Student: The target is a cytoplasmic protein from Salmonella enterica.

Target sequence: MIIPIYTYKSETKMRYVCLKKMRDYTMIIGNEDHMTTAARILSQETIRQLQNDKALMTQGRKILARWAINQPNDLKVLEKQGYLMLYSTLINQQETEMDALTENPGQSMSEQEMLELRGVNTSLLISD

Starting minibinder: DDRLVRLLRRLIRLLFGGRRGSLRDLIRRIEEELRRVVDAREREKFEEQLERIVEQFAERLRRRRRRRRRRRR

A model of the two together, with the target as the first chain:
């Protein structure tokens, strides 16, 4: 047991330096940026218009990233229907999810669990 | 038409995202701009988009009524 403890102290110092570098690198790249995730699917022009929109909130950015990850082809189809259709669908979903999430803030649940409990469909549905 | 697109964006914000101010005025302006669109195909495109936006709003209202019924005590 002595060898693990001694090695651990030395490895901990090395691991801390490596983790700090990785954390700094991650912060520079912006790994929490939902719009960067959405940009993998949506055109640069669409992203620019959404980033400049004052009605799009954090929840809307989360929704967009969720659709880009889980339903990239459906998101592309929605974008092809026109920016206004994408925007209307996104804002409607944002307000629906925010309404559901604020009605029971004291619950010890994840956002996804809360939305499912409230009957909110988090999937992108394309009517046409 | 940039003006019509801006009006429709404002309508979306009014219906879904915020306090309702002059909904009647906004709809009137949208109708005026639609009449100014000379190309019938372009006008039909905007009319279809408007109908879909209104249906999204109607469905939102229906969903809110269903949720309120489930929790009514």
């Amino acid at each position: 047991m002595i060898i693990p403890i001694y090695t651990y102290k030395s490895e901990t110092k090395m691991r801390y330096v490596c983790l700090k570098k990785m954390r700094d690198y991650t912060m520079i790249i912006g790994n929490e940026d939902h719009m960067t995730t959405a940009a993998r699917i949506l055109s640069q022009e669409t992203i620019r218009q959404l980033q400049n929109d004052k009605a799009l909130m954090t929840q809307g950015r989360k929704i967009l990233a969720r659709w880009a990850i889980n339903q990239p082809n459906d998101l592309k189809v929605l974008e092809k229907q026109g920016y206004l259709m994408l925007y209307s669908t996104l804002i409607n979903q944002q307000e629906t999810e925010m309404d559901a999430l604020t009605e029971n803030p004291g619950q010890s649940m994840s956002e996804q669990e809360m939305l499912e409990l409230r009957g909110v469909n988090t999937s992108l549905l394309i009517s046409d | 038409d940039d003006r019509l697109v801006r009006l429709l964006r404002r309508l979306i914000r009014l219906l879904f995202g915020g306090r309702r101010g002059s909904l009647r005025d906004l709809i009137r302006r949208i109708e005026e701009e639609l009449r100014r669109v000379v190309d019938a195909r372009e006008r039909e495109k905007f009319e279809e988009q408007l109908e879909r936006i209104v249906e999204q709003f109607a469905e939102r209202l229906r969903r809110r009524r269903r949720r309120r019924r489930r929790r009514r005590r």

Tutor: Every structure and every effect on binding described here is computed rather than measured.

Student: What happens with Leu8Met, Arg9Ile and Arg68His in the binder?

Tutor: The modelled interface improves greatly, and all three edits are kept. The starting binder has no reliable placement on the target, whereas this one does. Yet neither Met8 and Ile9 in helix 1 nor His68 in helix 3 touches the target steadily, so the contacts don't explain the gain.

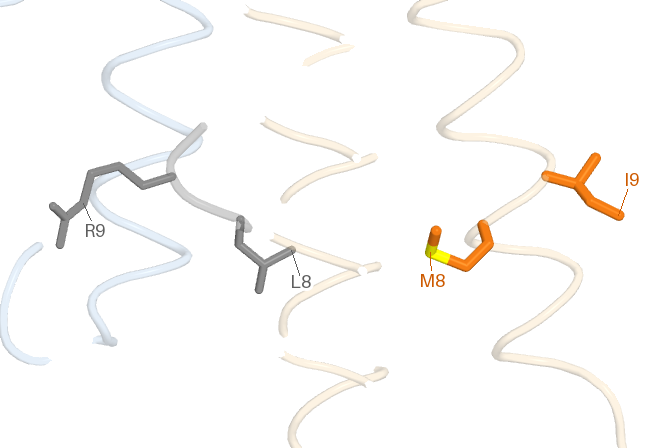
Leu8Met and Arg9Ile are overlaid with old side chains gray and new ones orange; target residues, blue in other close-ups, are too distant to appear. Dashes in these pictures mark polar contacts in a single prediction; the discussion ignores those that don't recur across predictions.

Student: Building on that, what about Phe57Ile?

Tutor: Predicted affinity is much lower. Phe57, in helix 3, rests against the target's Asn92, and with isoleucine the binder's placement becomes uncertain. The smaller, branched side chain probably cannot replace the ring's broad surface.

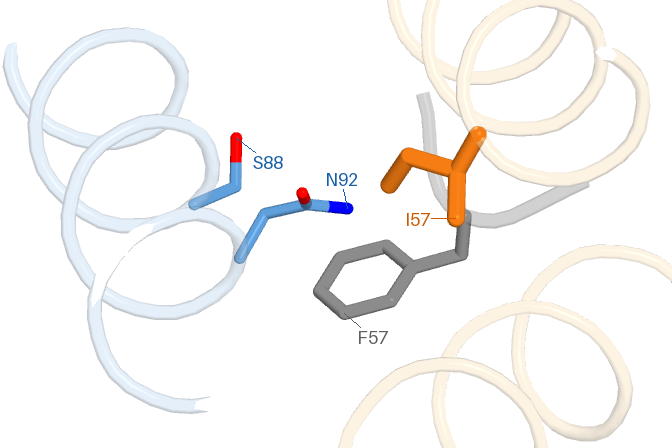
Phe57Ile is shown with the target's Ser88 and Asn92.

Student: And Glu33Phe instead?

Tutor: The modelled interface deteriorates sharply. Glu33, in helix 2, lies against the target's Leu84. A hydrophobic ring might seem a natural partner for leucine, but no clear binding arrangement survives, perhaps because of the added bulk or lost charge.

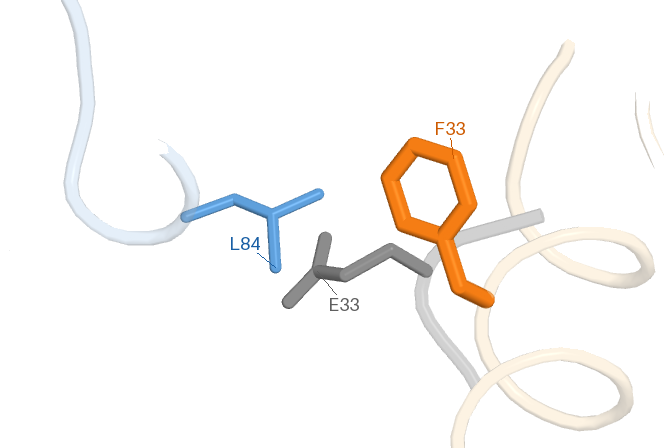
Glu33Phe appears beside the target's Leu84.

Student: How do Leu26Ser, Gln56Leu and Arg71Tyr fare together?

Tutor: They give far lower predicted affinity and no dependable placement. Beforehand, Leu26 in helix 2 packs against the target's Tyr87 and Ser88. In helix 3, Gln56 hydrogen-bonds to target Ser88 and Thr89, and Arg71 forms a salt bridge with target Glu103. Each edit removes chemistry suited to those contacts, so none can be blamed alone.

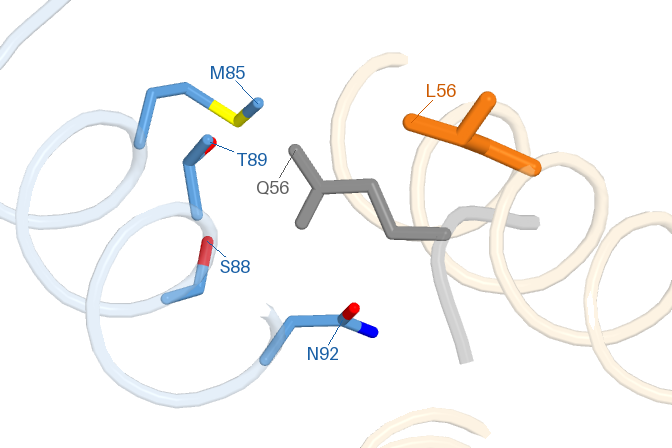
Gln56Leu is drawn with the target's Met85, Ser88, Thr89 and Asn92.

Student: What of Arg29Gly, Glu33Asp and Arg64Lys?

Tutor: The modelled interface deteriorates badly, leaving the binder's position unresolved. In the best design so far, Arg29 in helix 2 hydrogen-bonds to the target's Gln49 and leans on its Tyr83 and Tyr87. Glu33 meets target Leu84, and Arg64 pairs with target Asp99. All three replacements are shorter, so lost reach may matter, and glycine may also loosen the helix.

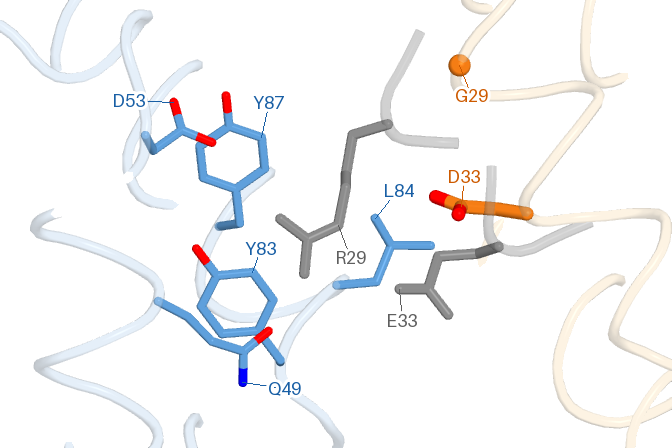
Arg29Gly and Glu33Asp are shown with the target's Gln49, Asp53, Tyr83, Leu84 and Tyr87.

Student: Suppose the edits are Arg29Val and Ile53Phe?

Tutor: Predicted affinity is again far lower, with no settled complex. Valine cannot make Arg29's hydrogen bond. Ile53, in helix 3, nestles against the target's Leu84, Met85 and Ser88, where phenylalanine may be too large. Either edit could be responsible.

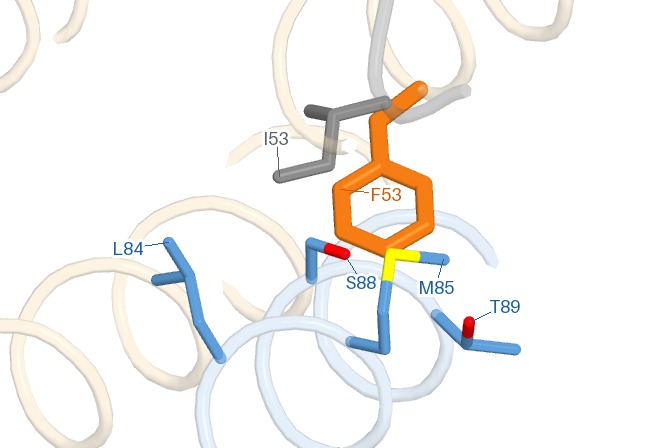
Ile53Phe appears with the target's Leu84, Met85, Ser88 and Thr89.

Student: What does Gly17Gln do?

Tutor: It improves the modelled interface greatly and is carried forward. Gly17, in helix 1, has no lasting contact. Glutamine reaches the target's Ile91 and Glu95, hydrogen-bonding to Glu95 and to the backbone of target Ala55.

The binder also shifts: Met8 now meets target Leu84, and Ile9 and Ile12 meet target Tyr87, while Arg20 loses its contact with target Met57 and its salt bridge to Glu95. The long, polar side chain plausibly anchors helix 1 with its hydrophobic face toward the target.

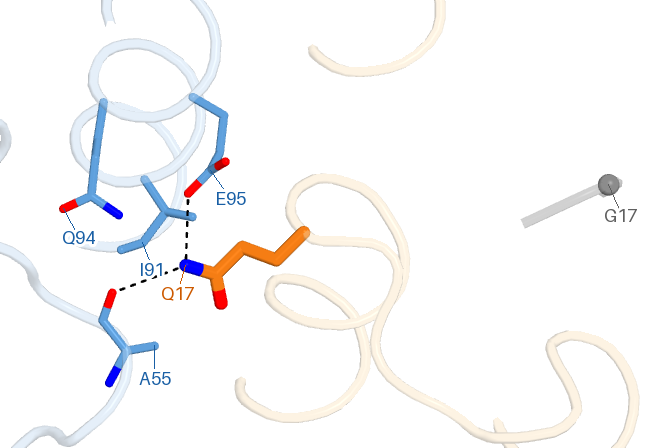
Gly17Gln is shown with the target's Ala55, Ile91, Gln94 and Glu95.

Student: From there, what about Met8Val, Arg52Trp and Arg72Trp?

Tutor: Predicted affinity is much lower. Val8 still touches the target's Leu84, and position 72 has no steady partner either way. Trp52, in helix 3, keeps arginine's packing against target Met85 but loses its hydrogen bond to target Gln81. That loss may contribute, though the edits aren't separated.

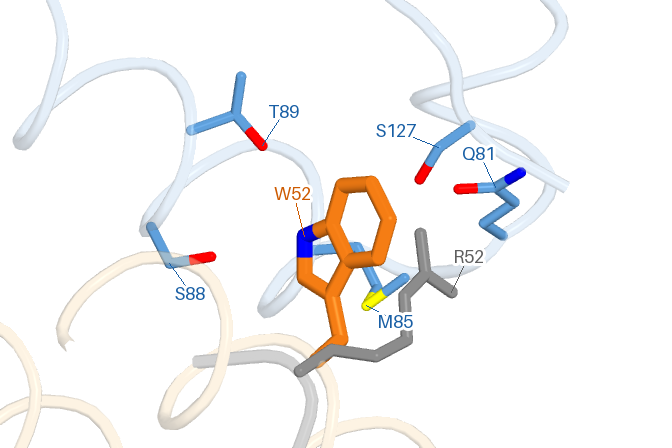
Arg52Trp is drawn with the target's Gln81, Met85, Ser88, Thr89 and Ser127.

Student: How does Gln56Ile do on its own?

Tutor: The modelled interface deteriorates severely. Glutamine's amide hydrogen-bonds to the target's Ser88 and Thr89, while isoleucine merely rests against its Asn92. Binder Arg60 and Arg71 gain polar contacts, but these apparently cannot make up for leaving the two hydroxyl-bearing residues without their partner.

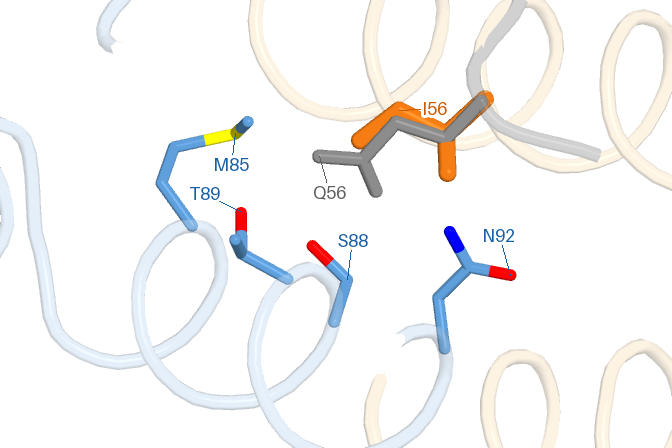
Gln56Ile appears with the target's Met85, Ser88, Thr89 and Asn92.

Student: And Arg72Pro?

Tutor: Predicted affinity is about the same, and the edit isn't kept. Neither residue engages the target steadily. Proline disrupts helices, but so near the chain's end there is probably little to disrupt.

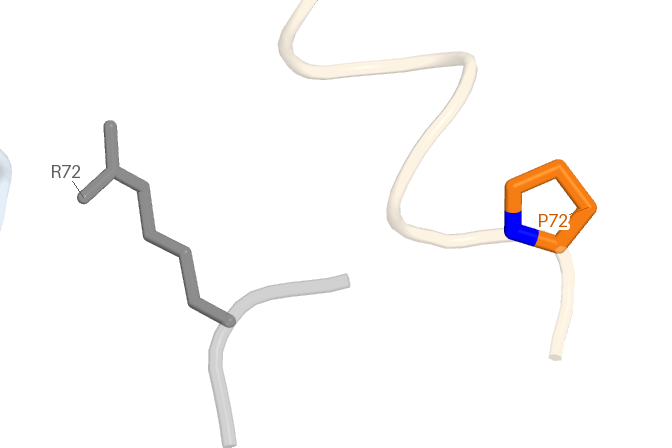
Arg72Pro is shown with no target residue close enough to draw.

Student: What about Lys45Gln?

Tutor: The modelled interface is essentially unchanged, so Lys45 stays. This helix 3 position has no steady target contact before or after, which suggests its charge contributes little.

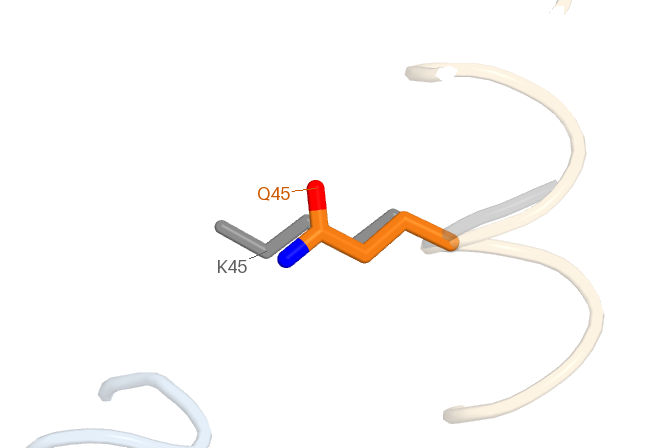
Lys45Gln appears with no target residue within drawing range.

Student: What comes of Gln49Asp with Arg64Trp?

Tutor: Predicted affinity is lower. The binder's Gln49, in helix 3, hydrogen-bonds to the backbone of target Gln81 and lies against Leu84 and Met85; the shorter aspartate keeps only Met85. Trp64 gives up the salt bridge to target Asp99 and just grazes Glu103. The binder shifts, and its Arg20 pairs with target Glu95 and Asp99, but helix 1 loses its packing against Leu84 and Tyr87.

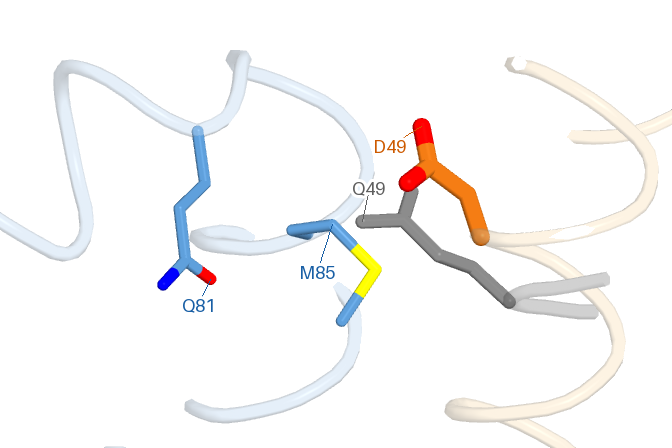
Gln49Asp is shown with the target's Gln81 and Met85.

Student: How about Arg72Asn?

Tutor: Predicted affinity hardly moves, and Arg72 remains. Like arginine and proline, asparagine finds no steady partner here, consistent with a tolerant position.

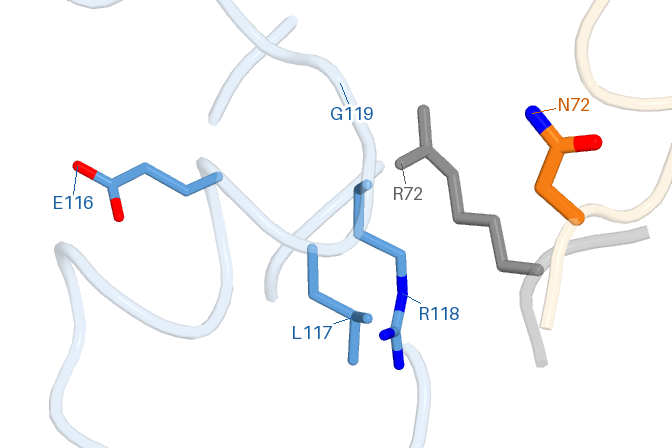
Arg72Asn is drawn with the target's Glu116, Leu117, Arg118 and Gly119.

Student: And if Gln49Asp is paired with Arg72Pro?

Tutor: The modelled interface deteriorates greatly. Since Arg72Pro alone makes little difference, Gln49Asp is the likely cause. Aspartate has no amide to donate a hydrogen bond to the target's Gln81 backbone, and it also loses target Leu84. The binder shifts, gaining contacts through its Ser22, Asp25 and Leu26, while Met8, Ile9 and Ile12 again come away from target Leu84 and Tyr87.

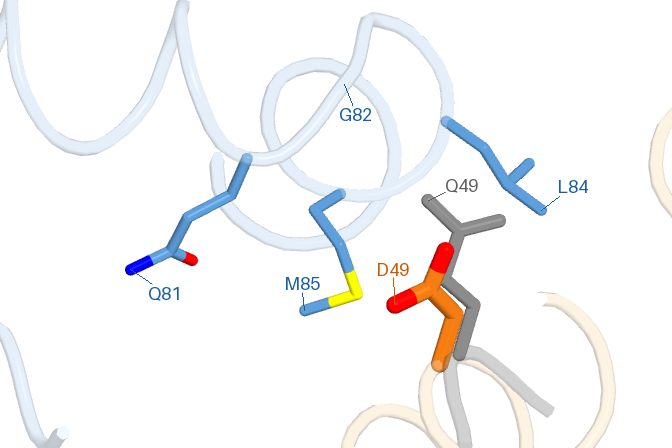
Gln49Asp appears with the target's Gln81, Gly82, Leu84 and Met85.

Student: What do Arg19Trp and Arg60Gly give?

Tutor: Far lower predicted affinity, with no trustworthy placement. Arg19, in a loop, only brushes the target's Ala55. Arg60, in helix 3, lies along target Glu95, hydrogen-bonds to Thr96 and forms a salt bridge with Asp99. Swapping that side chain for flexible glycine looks the more damaging edit, though neither is tested alone.

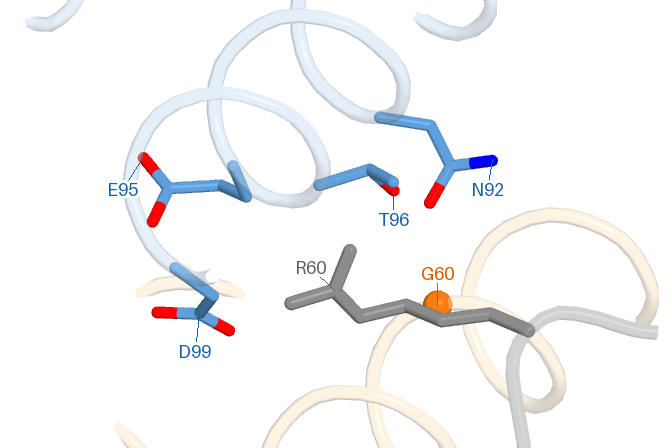
Arg60Gly is shown with the target's Asn92, Glu95, Thr96 and Asp99.

Student: What about Lys45Arg and Gln56Asn?

Tutor: The modelled interface deteriorates steeply. Arg45 makes only glancing contact with the target's Gln81. Asn56 keeps an amide but is one carbon shorter; it loses the hydrogen bonds to target Ser88 and Thr89 and scarcely reaches Asn92. That suggests length matters at position 56, although Arg45 could contribute.

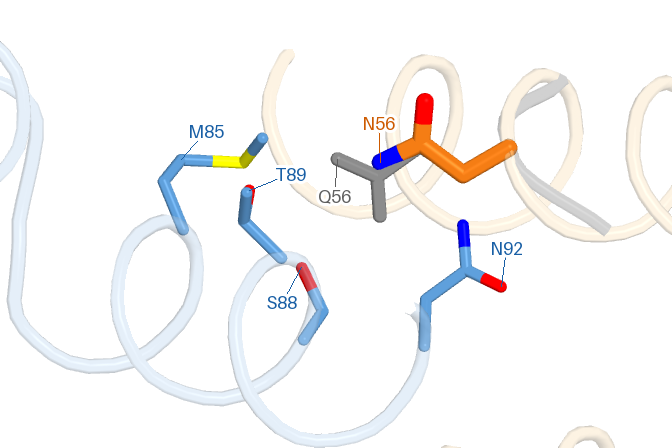
Gln56Asn is drawn with the target's Met85, Ser88, Thr89 and Asn92.

Student: And Gln56Glu?

Tutor: Predicted affinity is much lower here too. Glutamate has glutamine's length and still hydrogen-bonds to the target's Ser88, but loses the bond to Thr89. It is charged and normally only accepts hydrogen bonds, so this site seems to favor a neutral amide as well as reach.

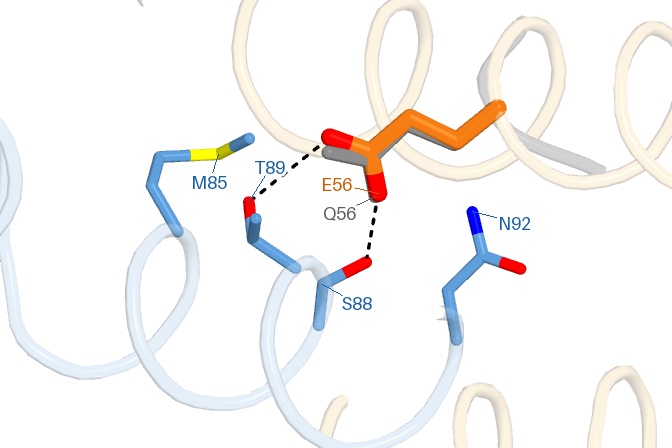
Gln56Glu appears with the target's Met85, Ser88, Thr89 and Asn92.

Student: What happens with Arg60His and Arg63Asn?

Tutor: The modelled interface improves, and both edits are kept. His60 gives up the salt bridge to the target's Asp99, but hydrogen-bonds to its Asn92 as well as Thr96 and packs against Glu95 and Thr96. Binder Arg67 now pairs with Asp99, while Val5 and Phe16 gain contact with target Leu84 and Ile91, respectively. A compact polar ring may suit this site, but Arg63Asn could help indirectly, even though position 63 has no steady contact either way.

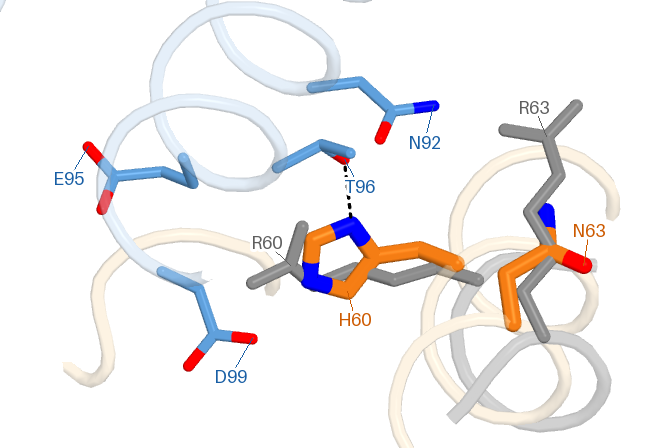
Arg60His and Arg63Asn are shown with the target's Asn92, Glu95, Thr96 and Asp99.

Student: Which design is best overall?

Tutor: That last one, whose predicted affinity is far higher than the starting binder's. It carries Leu8Met, Arg9Ile, Gly17Gln, Arg60His, Arg63Asn and Arg68His.

Final sequence: DDRLVRLMIRLIRLLFQGRRGSLRDLIRRIEEELRRVVDAREREKFEEQLERIVEQFAEHLRNRRRRHRRRRR

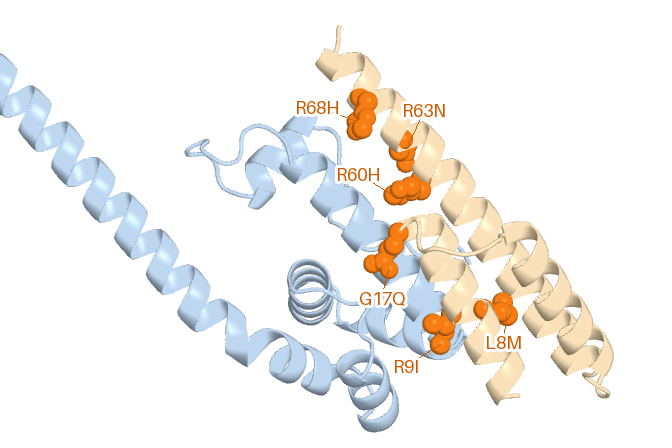
The final complex has the target in pale blue and the binder in pale orange, with side chains that differ from the start as orange spheres.

Student: So what does this target want from a binder?

Tutor: The predictions favor a hydrophobic face on helix 1, with Val5, Met8, Ile9, Ile12 and Phe16 covering the target's Leu84, Tyr87 and Ile91. Beside it, Arg13 pairs with target Asp53, and Gln17 links target Ala55 and Glu95.

On helix 3, they favor long hydrogen-bond donors, Gln49 and Arg52, at target Gln81, and glutamine in particular at position 56 for target Ser88 and Thr89. Position 60 suits a polar side chain such as histidine, facing target Asn92 and Thr96. Farther along, Arg64, Arg67 and Arg71 complement the target's acidic Asp99 and Glu103.

They argue against aspartate at binder position 49 and against hydrophobic, shorter or acidic replacements for Gln56. Tryptophan at 52 and glycine at 60 are also suspect, though seen only alongside other edits. The single edits at positions 45 and 72 are tolerated but bring no predicted gain.